A helical protein surface that mixes nonpolar side chains with histidines and charged groups poses two problems at once. A binder has to cover the nonpolar patch, and it has to offer partners to the polar groups that it cuts off from water. The target here, a DUF2383 domain-containing protein from Alphaproteobacteria, presented such a surface to an 88-residue minibinder. All structures and binding outcomes were computational estimates, and none was measured.

Target sequence: MDKAMALAHLALAERHIARGYEHLASQTRIVANLENAGHDTAMAQSLLETFRDIQRIHLADRDRIKRELAAFPGHS

Starting binder: MKFKLGDYEIENFTEFRDEDNKSILGVGTIIRKDGTKLDRPGLFYNKEEKEIELDILEKFEDGSKKAYQVDIPNYTPEEVLELAKKSQ

Initially, binder loop residues Thr14, Phe16 and Ile24 covered a patch that included target Ile30, Met43 and Leu47, while the binder's strands lay across target His23, Phe51, Ile54 and Ile57. Acidic binder residues paired with target Arg15, Arg19 and Arg29. Each candidate was made from, and compared with, the best design so far, called the template.

## Candidate 1: Gln69Lys

Gln69Lys was expected to enhance affinity. On strand 7, the glutamine had rested against target His16. Lysine kept that contact, reached target Arg19 and His23, and hydrogen-bonded to target His58. Its long, flexible chain and terminal donor probably suited this histidine-rich area. The candidate became the template.

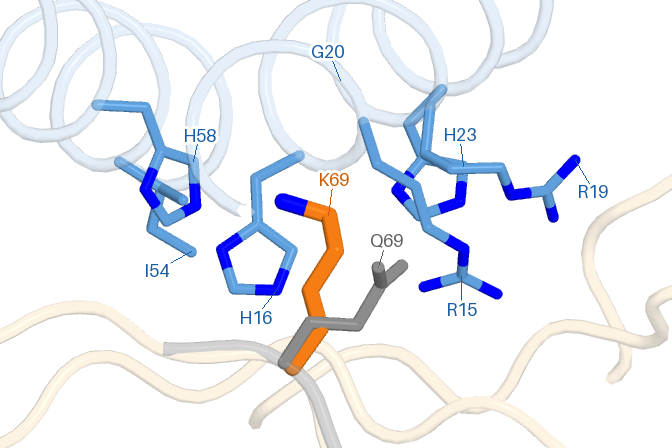
Gln69Lys is shown with the old side chain gray, the new one orange, and target residues, including His16, Arg19, His23 and His58, blue. These views use one predicted model apiece and draw its polar contacts as dashes; the text follows the consensus of the predictions, so the two can differ.

## Candidate 2: Asp18Glu/Ile56Tyr/Lys69Tyr

With Asp18Glu/Ile56Tyr/Lys69Tyr, the modelled interaction got much weaker. Binder positions 18 and 56 changed little in their contacts. Tyr69 lay against target His16 and His58 but lacked lysine's hydrogen bond and its reach to target Arg19 and His23, a plausible cause that was not tested alone.

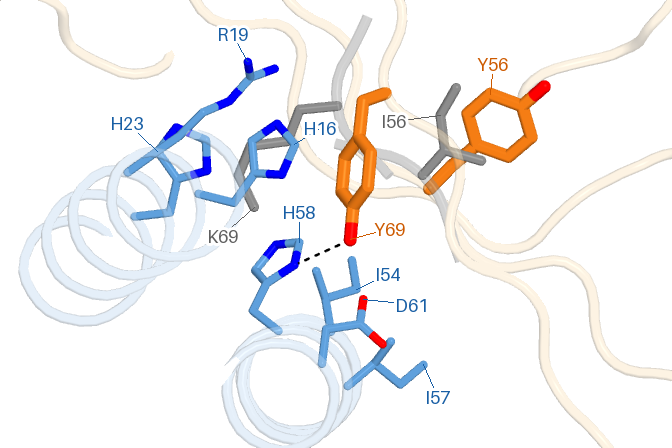
Lys69Tyr and Ile56Tyr are shown near target His16, Ile54 and His58.

## Candidate 3: Asp55Gln

Asp55Gln was expected to reduce affinity sharply. On strand 6, aspartate had hydrogen-bonded to target His23 and touched target Ile54. Glutamine merely leaned on the histidine, which also lost its hydrogen bond with binder Glu53. A short carboxylate seemed to fit this polar network better than a longer, neutral amide.

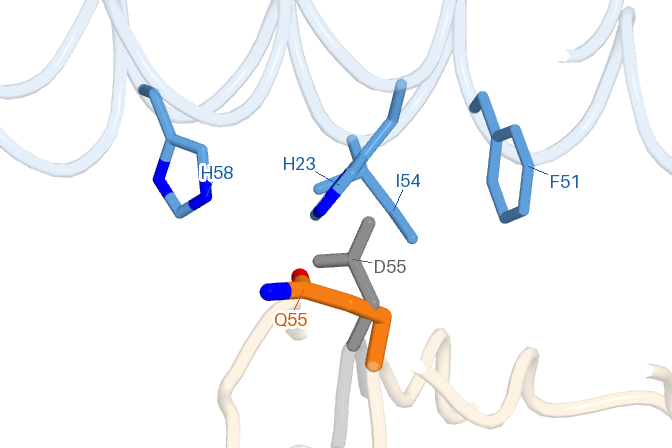
Asp55Gln is shown with target His23, Phe51, Ile54 and His58.

## Candidate 4: Asp71Thr

The Asp71Thr candidate was expected to be a weaker binder. This strand 7 aspartate had formed a salt bridge with target Arg15, whereas threonine found no lasting partner. Binder Glu53 also lost its hydrogen bond to target His23, so the cost may have been partly indirect.

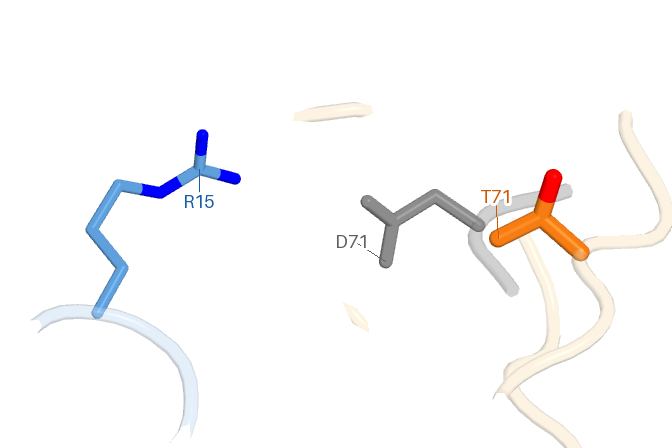
Asp71Thr is shown beside target Arg15.

## Candidate 5: Phe16Tyr/Phe44Tyr/Lys65Glu

Phe16Tyr/Phe44Tyr/Lys65Glu made the modelled interaction far weaker. The binder could not be placed reliably, leaving only the old contacts as clues. Hydroxyls were added to rings that had touched nonpolar target Leu47 and Phe51, and the lysine paired with target Asp53 became an acid. Burying polar groups and opposing like charges could both have hurt.

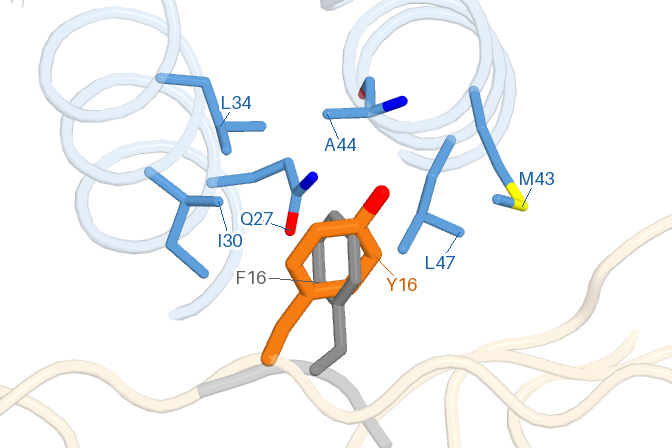
Phe16Tyr is shown among target Ile30, Met43, Ala44 and Leu47.

## Candidate 6: Ile31Lys

Ile31Lys left predicted affinity essentially unchanged. Neither side chain at this strand 3 position engaged the target steadily, which probably explained why a new charge mattered so little. The mutation was not kept.

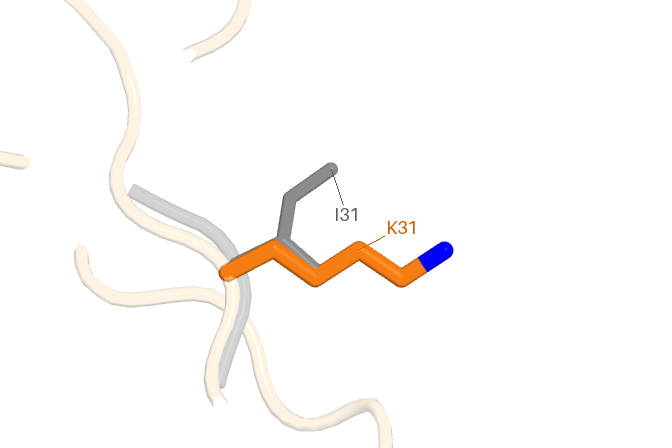
Ile31Lys is shown with no target residue close enough to draw.

## Candidate 7: Phe16Gln/Asp55Thr/Asp71Thr

Phe16Gln/Asp55Thr/Asp71Thr was expected to give a much weaker binder. Its placement was uncertain. A polar amide replaced the ring that had covered target Ala44 and Leu47, and carboxylates serving target His23 and Arg15 disappeared. Asp71Thr had already been unfavorable alone, but the shares of the other mutations could not be separated.

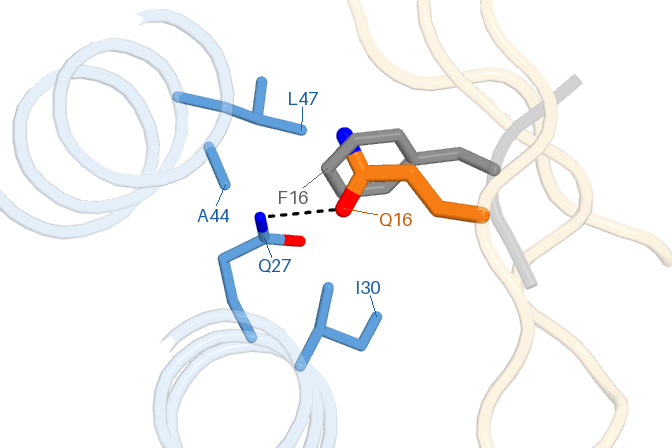
Phe16Gln is shown with target Gln27, Ile30, Ala44 and Leu47.

## Candidate 8: Val27Lys/Glu53Tyr/Lys65Arg

Val27Lys/Glu53Tyr/Lys65Arg was expected to reduce affinity greatly, and no dependable binding geometry emerged. Lysine put a charge where valine had met target Leu47, while tyrosine removed the strand 6 carboxylate linking target Arg15, Arg19 and His23. Either seemed more disruptive than Lys65Arg, which preserved the charge opposite target Asp53.

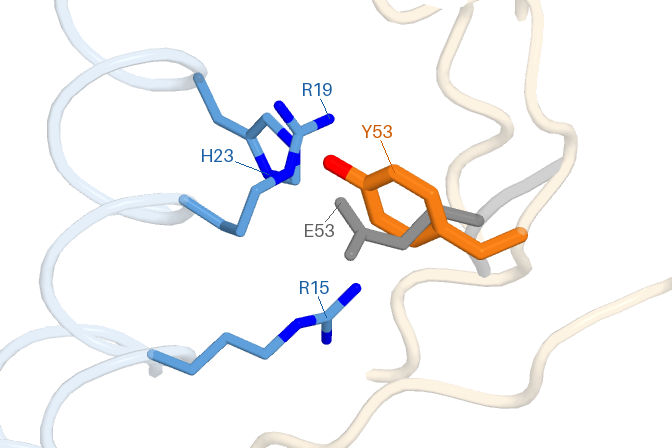
Glu53Tyr, laid onto the template's pose, is shown with target Arg15, Arg19 and His23.

## Candidate 9: Glu53Arg/Ala67Gln/Asp71Pro

With Glu53Arg/Ala67Gln/Asp71Pro, the modelled interaction became far weaker. The complex was too uncertain to read, but each mutation carried a risk. Arginine could repel target Arg15 and Arg19, glutamine added polar bulk against target Ile54 and Ile57, and proline removed a salt-bridging acid and might have distorted strand 7.

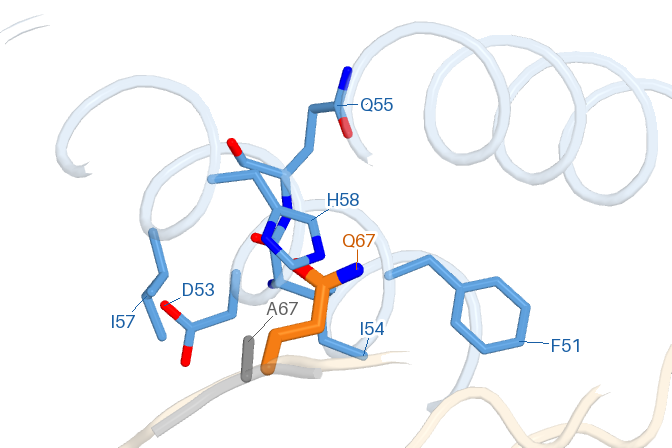
Ala67Gln, laid onto the template's pose, is shown near target Ile54 and Ile57.

## Candidate 10: Phe16Met/Arg32Leu/Pro41Thr

The Phe16Met/Arg32Leu/Pro41Thr candidate was expected to be a stronger binder. In the loop, phenylalanine had touched target Ala44 and Leu47, while methionine settled against target Ile30 and Met43. A flexible nonpolar chain may have followed this surface better, although binder positions 32 and 41, both without steady target contacts, could have acted through the fold. The gain came despite the loss of the salt bridge between binder Asp71 and target Arg15. All three mutations entered the template.

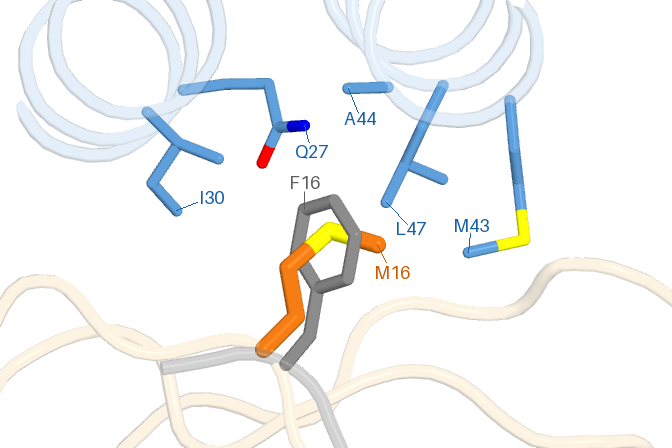
Phe16Met is shown among target Ile30, Met43, Ala44 and Leu47.

## Candidate 11: Arg40Asn

Arg40Asn made the modelled interaction stronger. The loop arginine had hydrogen-bonded to target Ser46. Asparagine did so too, and also nestled against target Thr50 and hydrogen-bonded to it, suggesting that a compact amide matched these hydroxyl-bearing residues one helical turn apart. Elsewhere, binder Asp20 gained a salt bridge with target Arg29. The mutation was carried forward.

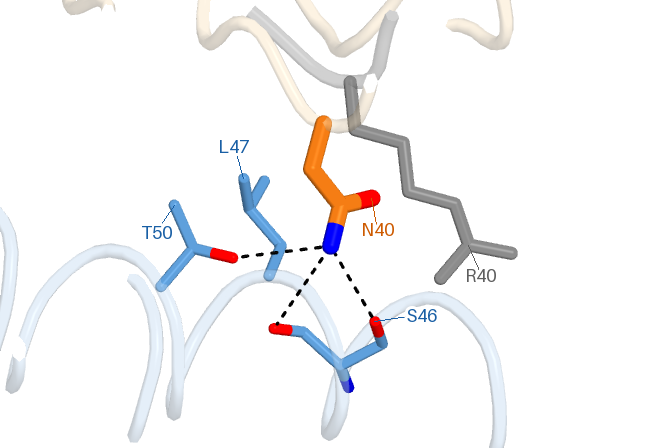
Arg40Asn is shown with target Ser46, Leu47 and Thr50.

## Candidate 12: Asp18Ser/Asn46Trp/Ala67Phe

Asp18Ser/Asn46Trp/Ala67Phe was expected to reduce affinity severely. No trustworthy arrangement of the pair was found. Serine gave up the loop carboxylate that had engaged target Ser26 and Arg29. The new rings may also have crowded the interface, tryptophan near target Arg19 and phenylalanine against target Ile54 and Ile57.

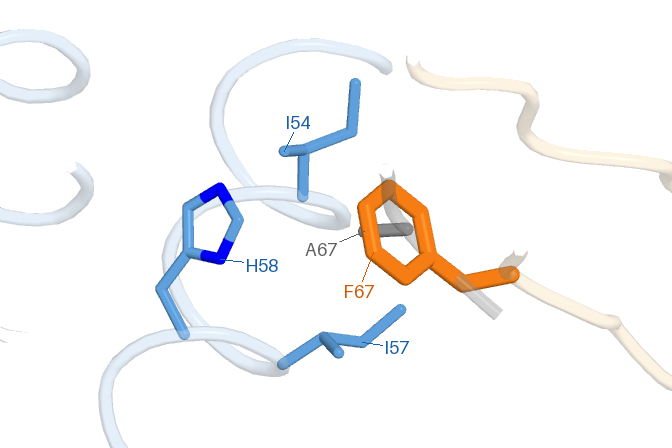
Ala67Phe is shown with target Ile54, Ile57 and His58.

## Candidate 13: Ile30Leu/Asp71Asn/Leu83Met

Ile30Leu/Asp71Asn/Leu83Met was expected to enhance affinity. None of these binder positions, on strand 3, strand 7 and the helix, held a steady target contact before or after, so direct contacts did not explain the gain. A subtle repositioning was possible, since binder Met16 and Asn40 now touched target Leu47, though some other contacts lapsed. This candidate became the template.

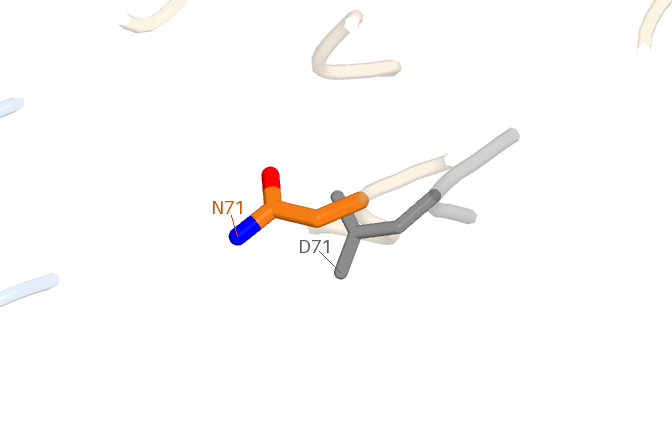
Asp71Asn is shown with no target residue near enough to draw.

## Candidate 14: Leu32Arg/Phe44Arg/Met83Ala

Leu32Arg/Phe44Arg/Met83Ala was expected to give a weaker binder. Of these positions, only 44, on strand 5, met the target. Phenylalanine had lain against target His23 and Phe51, whereas arginine kept only the histidine and brought positive charge close to target Arg19. Lost aromatic contact and repulsion were likely contributors.

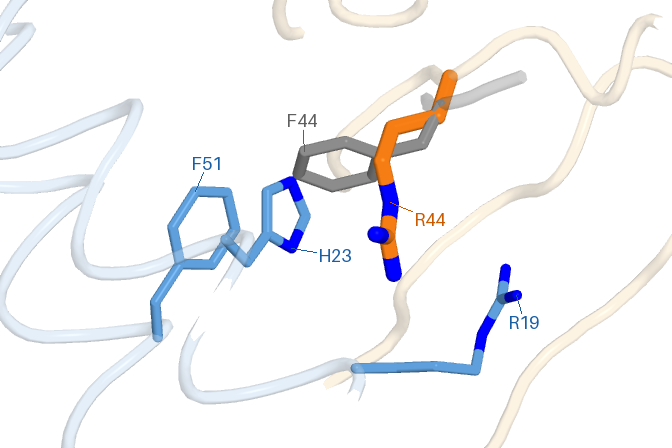
Phe44Arg is shown with target Arg19, His23 and Phe51.

## Candidate 15: Asn21Asp

With Asn21Asp, the modelled interaction stayed about as strong. The loop residue traded a hydrogen bond to target Glu22 for one to target Ser26 and touched target Arg29. Binder Asp18 meanwhile let go of that serine, so gains and losses apparently cancelled. The template was retained.

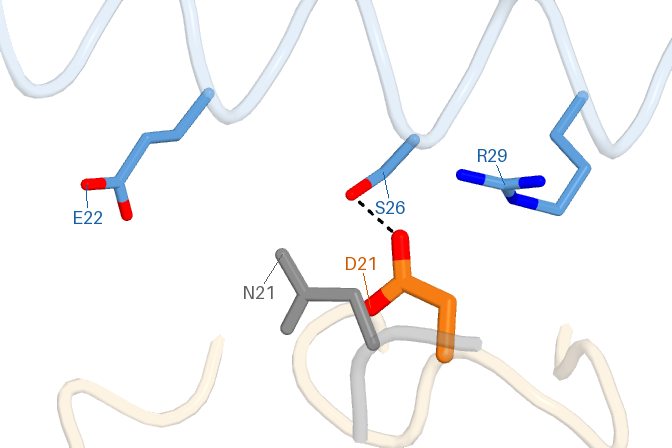
Asn21Asp is shown with target Glu22, Ser26 and Arg29.

## Candidate 16: Ser23Ala

Ser23Ala was expected to have little effect on affinity. The loop serine had no steady target partner, and alanine only grazed target Ser26, so the hydroxyl appeared dispensable. The mutation was not adopted.

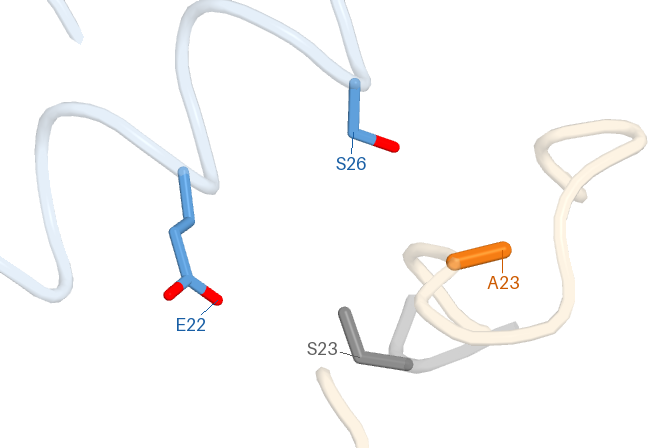
Ser23Ala is shown near target Glu22 and Ser26.

## Candidate 17: Asp18Tyr/Ser23Arg/Glu53Ile

Asp18Tyr/Ser23Arg/Glu53Ile made the modelled interaction much weaker, and the binder shifted on the target. Tyrosine touched target Ile30 and Leu34, isoleucine lay against target Arg19, and arginine scarcely reached target Glu22. These contacts apparently could not replace the two acids' salt bridges to target Arg29 and Arg19 and hydrogen bonds to target Ser26 and His23.

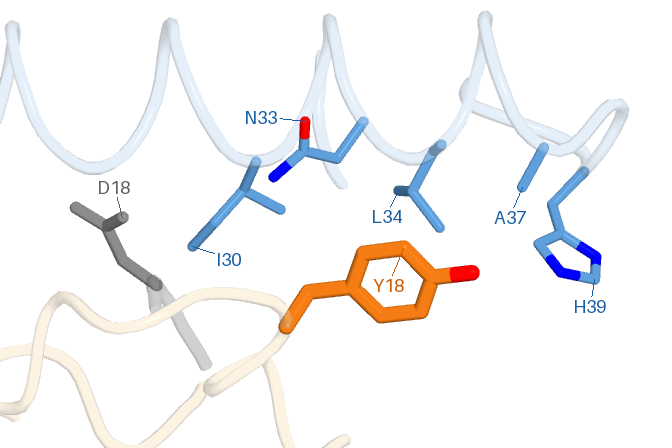
Asp18Tyr is shown near target Ile30, Asn33 and Leu34, with the old binder laid onto the new pose.

## Candidate 18: Glu53Gly

Glu53Gly was expected to reduce affinity greatly. Both the salt bridge to target Arg19 and the hydrogen bond to target His23 vanished. This single mutation isolated a position previously changed only in combination and pointed to the value of its carboxylate, although glycine may also have loosened strand 6.

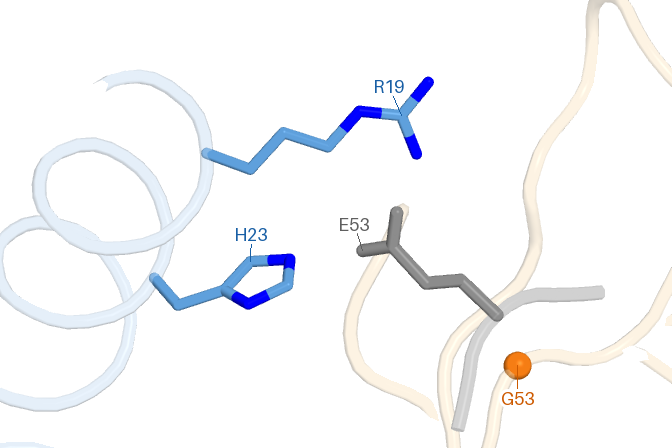
Glu53Gly is shown with target Arg19 and His23.

## Candidate 19: Arg17Leu/Phe44Asn/Ala67Val

The Arg17Leu/Phe44Asn/Ala67Val candidate was expected to be a far weaker binder. Binder position 17 remained peripheral, and valine kept alanine's contacts with target Ile54 and Ile57. Asparagine hydrogen-bonded to target His23 but no longer reached target Phe51. Loss of the ring was a likely cause, though crowding by valine could not be excluded.

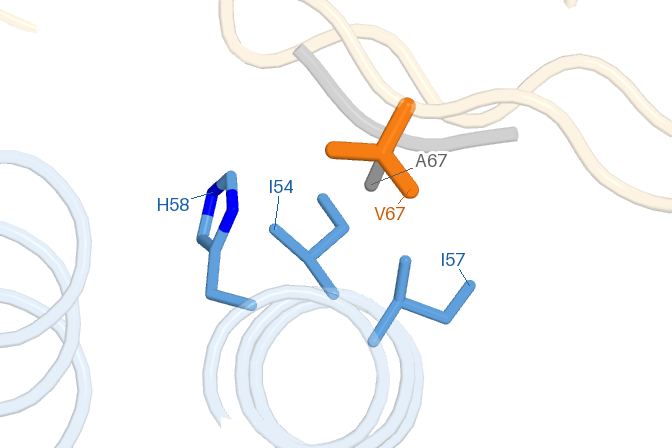
Ala67Val is shown with target Ile54, Ile57 and His58.

## The resulting design

Candidate 13 was the best overall and was expected to be a much stronger binder than the starting design. It carried Phe16Met/Ile30Leu/Arg32Leu/Arg40Asn/Pro41Thr/Gln69Lys/Asp71Asn/Leu83Met.

Final binder: MKFKLGDYEIENFTEMRDEDNKSILGVGTLILKDGTKLDNTGLFYNKEEKEIELDILEKFEDGSKKAYKVNIPNYTPEEVLEMAKKSQ

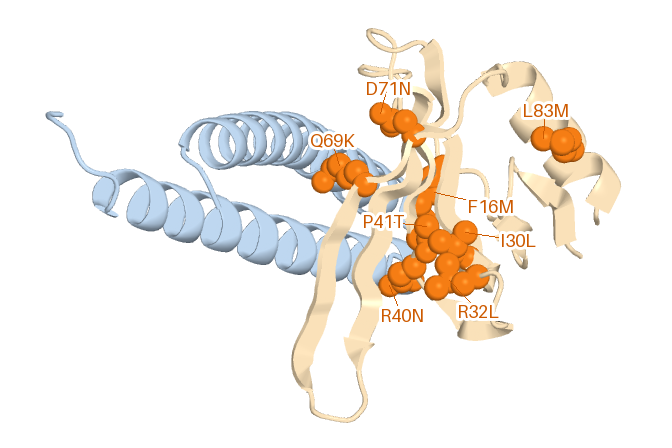
The final complex is shown with the target pale blue, the binder pale orange, and side chains that differ from the start as orange spheres.

The predictions favored nonpolar cover for the target's nonpolar surface. Binder Met16 lay over target Met43, Ala44 and Leu47, supported by binder Val27. The ring of binder Phe44 met target His23 and Phe51, and the small binder Ala67 faced target Ile54 and Ile57. These preferences rested on combined mutations.

Single mutations gave firmer support to the polar positions. The predictions favored glutamate at binder position 53 for target Arg19 and His23, aspartate at 55 for the same histidine, lysine at 69 for target His58, and asparagine at 40 for target Ser46 and Thr50. In the final model, binder Asp18 and Asp20 also paired with target Arg29, and binder Lys65 with target Asp53.

The predictions argued most clearly against removing the carboxylates at binder positions 53 and 55. More tentatively, they disfavored positive charge at 44 or 53, polar substitutions at 16, 27 or 44, and extra bulk at 67.